A nanobody against the bacterial replication terminator protein

The starting design is a 119-residue nanobody that rests its three binding loops on helices and loops of a bacterial replication terminator protein. The structures and binding effects described here are all computed, and none has been measured.

Target sequence: MNNESFIERIKMYVRDVAIEDVILNLNKPPGRKPRQRHVIQSQWFNNLCSNDQNILKEIIQEAIDEAIFGFLATLDGVRIIEDNDEQKGEFKLTYTLGDKKERLNDPDKEYLHDIYNSLTNPE

Starting nanobody: QVQLVESGGGLVQAGGSLRLSCAASGSISKDFIDGWYRQAPGKQRELVAAITPGGRKKYADSVKGRFTISRDNAKNTVYLQMNSLKPGDTAVYYCNLRDLTSRRTQDYWGQGTQVTVSS

Co-folded model of the target and the binder:
């Protein structure tokens, strides 16, 4: 698994699943005795017109994409999450399979956040 | 708005050195990448070097070991030290700042500075 295939799988199994699950839970809250806040949200969503529902789905997608992008940018060393300007660590993400190791956030490779944007087209 | 002012270009003999500077002013976020790009006539603009706020550096293969990118955070200035220059390094060099505060990234560019390497 390299950086490109890793991000492809993050899109498929993390991003797309999260978007679908949030929308599914808005349509029908999960479980036998859903929490009141989730019932209220679902009732509100189901009373929206189709256009307003589509606007909300776009907002949900954008929120999920901003969070995933920010996390990937952190792994790339662009988004700084440490408060000490004088001393900062480095995050290393490595995929290991048997004796093979692949550095997914290798500084000599395309940035993870750039690959994500190319697959999810933020424009 | 970010404004970028480049300096340090010129004519140099092969084997010589130049140091490019790019001073940034305006509202600069902390989530950015500074870069130097170059474009020779008839060619596409290419990345030469990049540096992150955390100090992580990236270089084109063609310049590794000869060029060094650095940043002075206090001056909001990025530098490109170009050593052992070759005629193939002749190009217009552009300073870039890419703001990554949001996934809808925003690029700011300098006007470009000519570097000419004579043989």
């Amino acid at each position: 698994m390299n950086n490109e295939s890793f991000i492809e799988r993050i899109k498929m199994y993390v991003r797309d699943v999260a978007i679908e699950d949030v929308i599914l839970n808005l349509n029908k809250p999960p479980g036998r005795k859903p929490r009141q806040r989730h019932v209220i949200q679902s009732q509100w969503f189901n009373n929206l017109c189709s256009n307003d529902q589509n606007i909300l789905k776009e907002i949900i997608q954008e929120a999920i994409d901003e969070a995933i992008f920010g996390f990937l940018a952190t792994l790339d060393g662009v988004r700084i999450i440490e408060d000490n300007d004088e001393q900062k660590g480095e995050f290393k993400l490595t995929y290991t399979l048997g004796d093979k190791k692949e550095r997914l956030n290798d500084p000599d490779k395309e940035y993870l956040h750039d690959i994500y944007n190319s697959l999810t087209n933020p424009e | 708005q970010v404004q970028l002012v480049e300096s340090g270009g010129g004519l140099v003999q092969a084997g010589g050195s130049l140091r490019l500077s790019c001073a940034a002013s305006g509202s600069i976020s902390k989530d950015f990448i500074d870069g130097w790009y170059r474009q020779a006539p008839g060619k596409q603009r290419e990345l030469v070097a990049a540096i992150t706020p955390g100090g992580r550096k990236k270089y084109a293969d063609s310049v590794k070991g000869r060029f060094t990118i650095s940043r002075d955070n206090a001056k909001n200035t990025v530098y490109l030290q170009m050593n052992s220059l070759k005629p193939g390094d002749t190009a217009v060099y552009y300073c870039n700042l890419r703001d990554l505060t949001s996934r809808r990234t925003q690029d700011y560019w300098g006007q470009g500075t000519q570097v000419t390497v004579s043989s």

Numbering is sequential along each chain rather than by an antibody scheme. CDR1 and CDR2 lie against the target's loop around Gly77 to Ile80 and its stretch from Asn105 to Tyr111. CDR3 reaches the helices carrying the target's Glu66, Phe69 and Asn117. Each variant replaces nanobody residues in the reference, the best design so far, and is compared with it.

The first variant combines Gly54→Ala in CDR2 with Leu100→Phe and Arg103→Ile in CDR3. Gly54 grazes the target's Gly77 and Ile80, while Leu100 packs against its Phe69, Val78 and His113. Arg103 forms a salt bridge with the target's Asp65, hydrogen-bonds to Asn117 and Thr120, and lies against Phe69. This is a much poorer predicted binder, with no reliable placement on the target. Isoleucine cannot supply arginine's polar bonds, which may contribute.

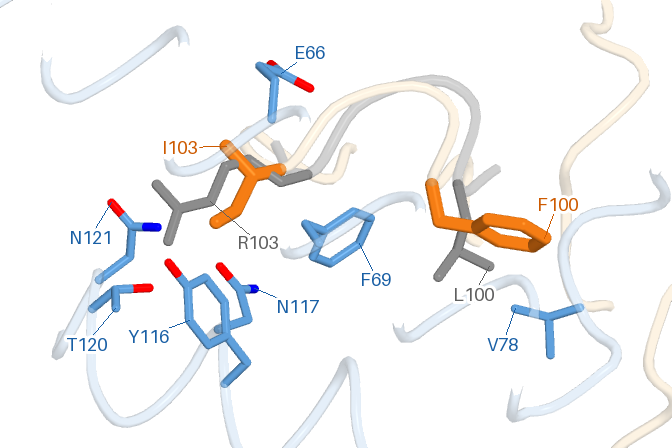
Arg103→Ile and Leu100→Phe near the target's Glu66, Phe69 and Val78, with old side chains gray, new ones orange and target residues blue. These views use one predicted model apiece and draw its polar contacts as dashes; the text follows the consensus of the predictions, so the two can differ.

Arg98→Leu, Leu100→Tyr and Arg103→Thr all fall in CDR3, where Arg98 only brushes the target's Asp114. The result is a far poorer predicted binder whose position is uncertain. Removing two positive charges beside acidic target residues is a plausible cause.

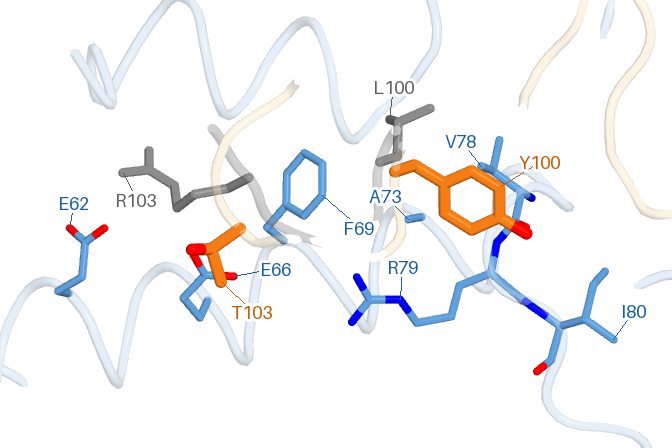
Arg103→Thr and Leu100→Tyr, overlaid on the earlier design's pose, near the target's Glu66, Phe69 and Val78.

Another variant joins Phe32→Met in CDR1 to Ser102→Thr and Arg103→Tyr. Phe32 lightly touches the target's Val78, and Ser102 hydrogen-bonds to its Glu66. The combination makes a much poorer predicted binder. No dependable pose emerges, so contacts cannot show which replacement matters.

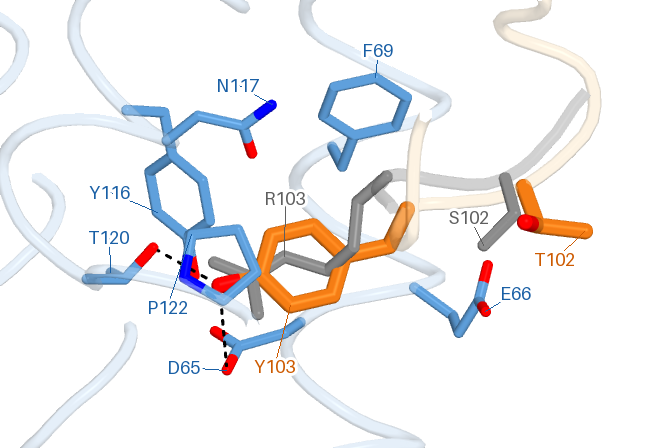
Arg103→Tyr and Ser102→Thr near the target's Asp65, Glu66 and Phe69.

Arg56→Leu is tested with Arg98→Tyr and Thr101→Glu. In CDR2, Arg56 hydrogen-bonds to the target backbone at Leu75, Asp76 and Asn105, while the backbone of Thr101 bonds to the target's Arg79. The variant is a poorer predicted binder. Leu56 rests on the target's Glu90 and Tyr98 bonds to its Asp114, but Glu101 finds no steady partner. Leucine's inability to donate side-chain hydrogen bonds to backbone carbonyls probably costs something.

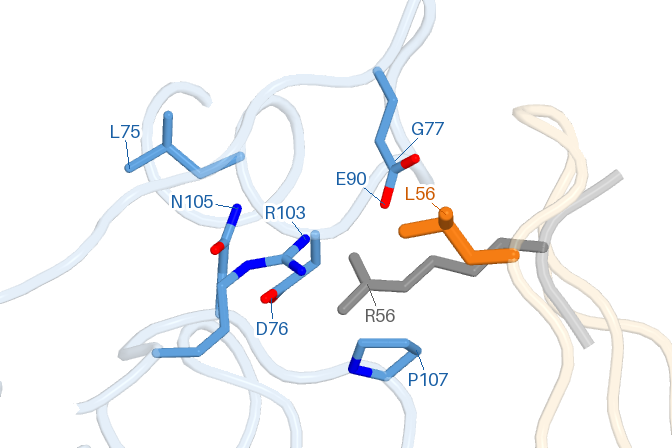
Arg56→Leu near the target's Leu75, Asp76, Glu90 and Asn105.

Arg56→Asp, Arg103→Tyr and Arg104→Val together alter the arginines facing the target's Asp76, Asp65 and Glu62, respectively. They yield a far poorer predicted binder that cannot be placed with confidence. So large a shift toward negative charge likely suits this acidic surface badly.

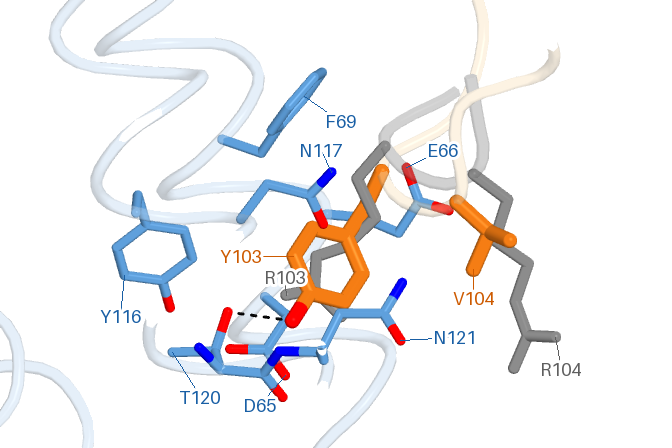
Arg103→Tyr and Arg104→Val near the target's Asp65, Glu66 and Asn117.

Lys57→Leu changes a CDR2 residue that skims the target's Pro107, and Leu100→Tyr enlarges the side chain beside its Phe69. A poorer predicted binder results. Tyr100 keeps leucine's contacts and adds a hydrogen bond to the target's His113, but Leu57 makes no lasting contact and the nanobody's Asp31 loses its salt bridge to the target's Arg79. That loss may outweigh the new bond.

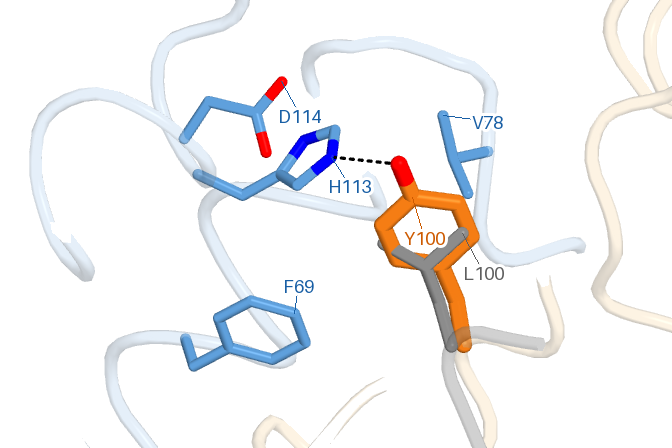
Leu100→Tyr among the target's Phe69, Val78 and His113.

Gly54→Thr adds a side chain beside the target's Gly77, while Arg103→Tyr replaces the partner of its Asp65. The pair gives a poorer predicted binder. Thr54 bonds to the backbone of Gly77, and Tyr103 packs against the target's helices and bonds to Thr120. Tyrosine can therefore fit here, though the missing salt bridge may count against it.

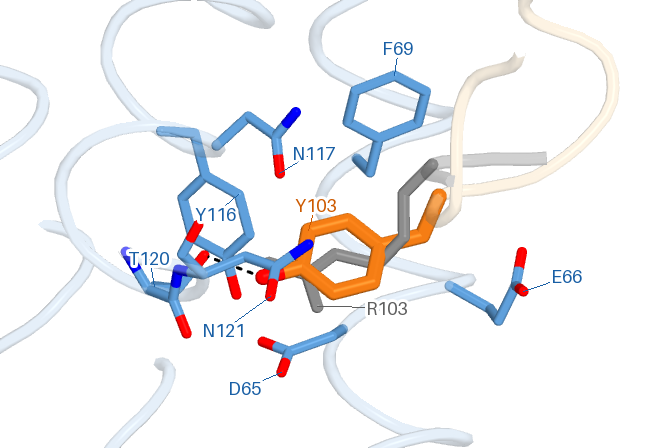
Arg103→Tyr beside the target's Asp65, Phe69, Tyr116 and Thr120.

Phe32→Tyr and Arg103→His come with Pro53→Ser, at a CDR2 position that packs against the target's Val78 and Ile80. This variant is about as good a predicted binder as the reference, which is retained. Tyr32 remains peripheral, Ser53 bonds to the backbone of Val78, and His103 bonds to the target's Glu62 while packing on Glu66 and Phe69. These new bonds may offset those lost, so arginine at 103 is not indispensable.

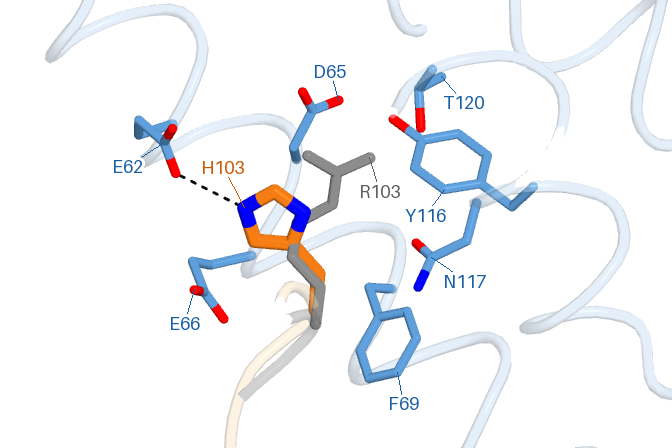
Arg103→His near the target's Glu62, Glu66 and Phe69.

Ser102→Gly and Arg104→Tyr remove a hydrogen bond to the target's Glu66 and a salt bridge to its Glu62. The variant is a better predicted binder and becomes the reference, carrying both replacements forward. Tyr104 packs against the target's Pro122 and Glu123, Gly102 makes only glancing contact, and Leu100 releases the target's Val78, Arg79 and His113. Glycine may let CDR3 resettle while the ring finds a useful surface on proline, although neither replacement is tested alone.

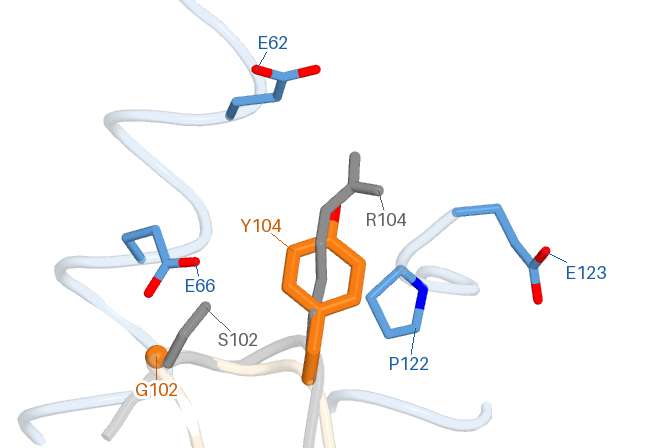
Arg104→Tyr and Ser102→Gly with the target's Glu62, Glu66, Pro122 and Glu123.

Gly54→Tyr is combined with Leu100→Ile and Thr101→Val. In the reference, Gly54 shares a backbone hydrogen bond with the target's Gly77, Leu100 touches its Phe69, and Thr101 has no steady partner. Together the replacements make a better predicted binder, and all pass into the new reference. Tyr54 keeps the backbone bond, packs against the target's Arg79, Ile80, Lys88 and Phe91, and hydrogen-bonds to Glu82 and the backbone of Ile81. Ile100 and Val101 behave like their predecessors, while Tyr104 gains a bond to the backbone of the target's Pro122. The contacts suggest that Tyr54 helps by filling unused space, but its effect is not isolated.

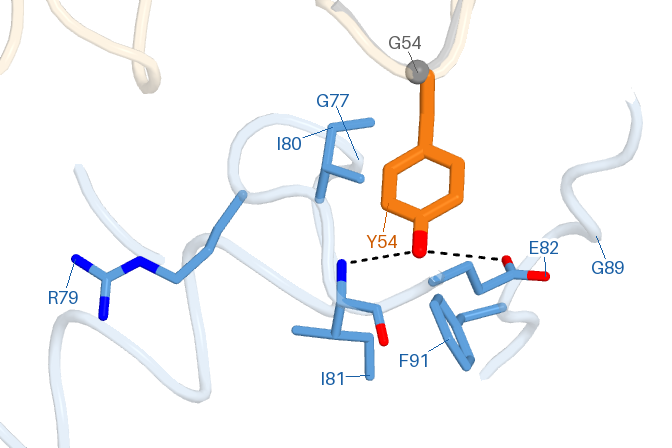
Gly54→Tyr among the target's Arg79, Ile80, Ile81, Glu82 and Phe91.

Lys30→Arg, Asp31→Arg and Ile33→Tyr reshape CDR1. Lys30 grazes the target's Val78, Asp31 pairs with its Arg79, and Ile33 packs against its Val78 and Tyr111. What emerges is a much poorer predicted binder. Arg30 sits near the like-charged Arg79, Arg31 hardly reaches the target, and Tyr33 holds no steady contact. Repulsion in place of attraction, together with lost packing, probably explains the decline.

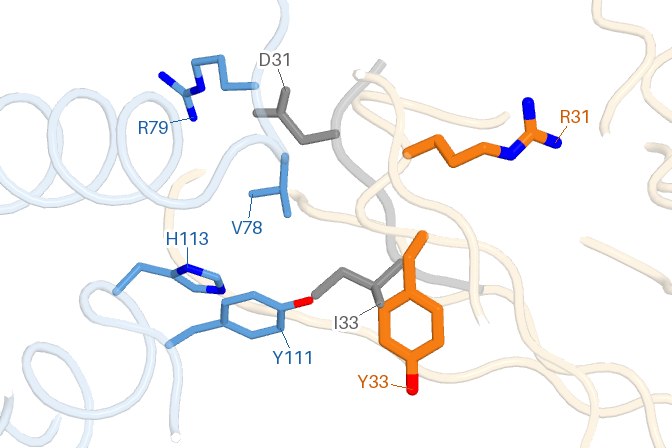
Ile33→Tyr and Asp31→Arg near the target's Val78, Arg79 and Tyr111.

Ile33→His, Tyr54→Phe and Arg56→His alter the residues against the target's Val78, Glu82 and Asn105, respectively. The variant is a far poorer predicted binder, lacking a trustworthy pose. Phenylalanine has no hydroxyl, and histidine matches neither isoleucine's nonpolar shape nor arginine's reach, so any of these could contribute.

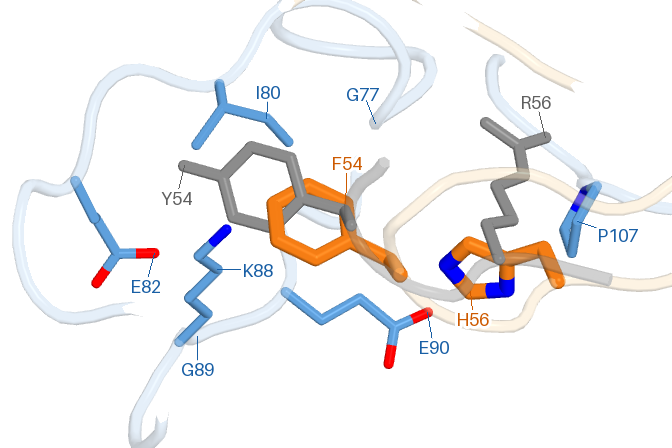
Tyr54→Phe and Arg56→His near the target's Gly77, Glu82 and Pro107.

Lys30→Arg is paired with Pro53→Ala, both at positions bordering the target's Val78. This produces a poorer predicted binder. Arg30 makes only light contact, and Ala53 keeps the target's Ile80 but loses Val78. Unlike the earlier serine, alanine offers no hydrogen bond in exchange, which may matter.

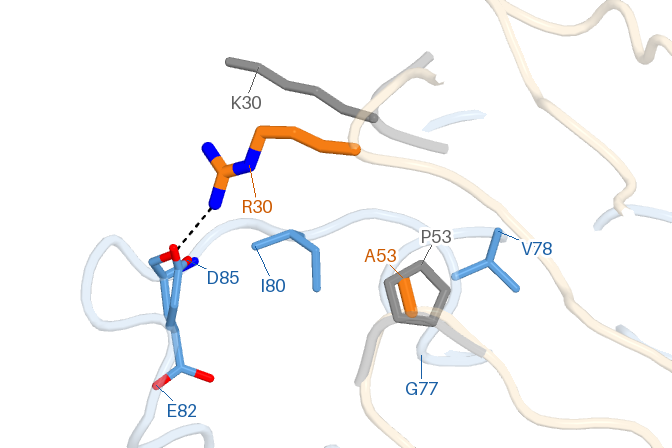
Pro53→Ala and Lys30→Arg near the target's Val78, Ile80 and Glu82.

Asp31→Ala and Arg103→Asn replace the salt-bridge partners of the target's Arg79 and Asp65. The outcome is a poorer predicted binder. Ala31 packs against the target's Val78 and Arg79, Asn103 retains only its Phe69, and the nanobody's Arg56 loses hold of Leu75 and Asp76. New backbone bonds from CDR1 apparently fail to compensate for the lost charge pairs.

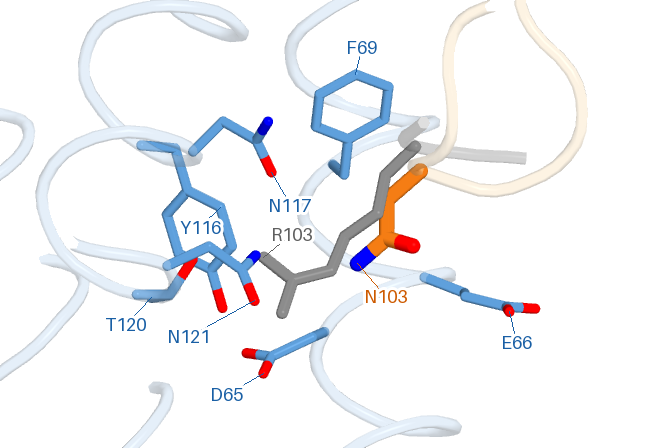
Arg103→Asn near the target's Asp65, Phe69 and Asn117.

Thr52→Ile and Tyr54→Lys change CDR2 residues that both hydrogen-bond to the backbone of the target's Gly77. They leave a much poorer predicted binder. Ile52 merely packs against Gly77, Lys54 touches only the target's Ile80, and the nanobody's Pro53 and Arg56 also shed contacts. Losing the hydroxyls and the ring seems to loosen the whole loop.

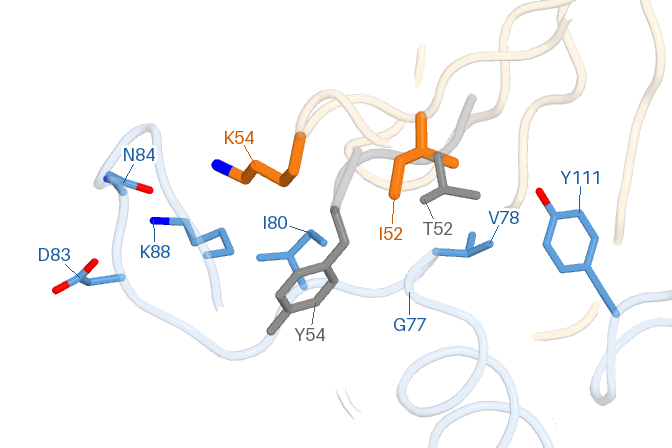
Tyr54→Lys and Thr52→Ile near the target's Gly77, Val78 and Ile80.

The best design overall carries Gly54→Tyr, Leu100→Ile, Thr101→Val, Ser102→Gly and Arg104→Tyr. It is a far better predicted binder than the starting nanobody, and its interface is modelled with confidence.

Final nanobody: QVQLVESGGGLVQAGGSLRLSCAASGSISKDFIDGWYRQAPGKQRELVAAITPYGRKKYADSVKGRFTISRDNAKNTVYLQMNSLKPGDTAVYYCNLRDIVGRYTQDYWGQGTQVTVSS

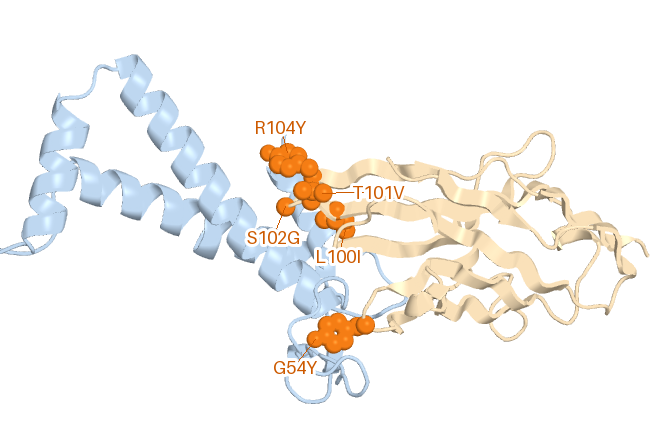
The final complex, with the target pale blue, the nanobody pale orange and the side chains that differ from the start as orange spheres.

Because replacements came in groups, the preferences of single positions remain inferences. Along the target's Gly77 to Glu82 loop, the predictions favor an acidic nanobody residue at 31, compact nonpolar packing at 33, threonine at 52, proline or perhaps serine at 53, and tyrosine at 54 for both packing and hydrogen bonding. Arginine at 56 suits the neighboring target backbone. In CDR3 they favor an aliphatic residue at 100 against the target's Phe69, glycine at 102 together with tyrosine at 104 against its Pro122, and arginine at 103 for its acidic helix, with histidine a possible substitute. They disfavor positive charge beside the target's Arg79, rings at nanobody position 33, and stripping several arginines or CDR2 hydrogen bonds at once.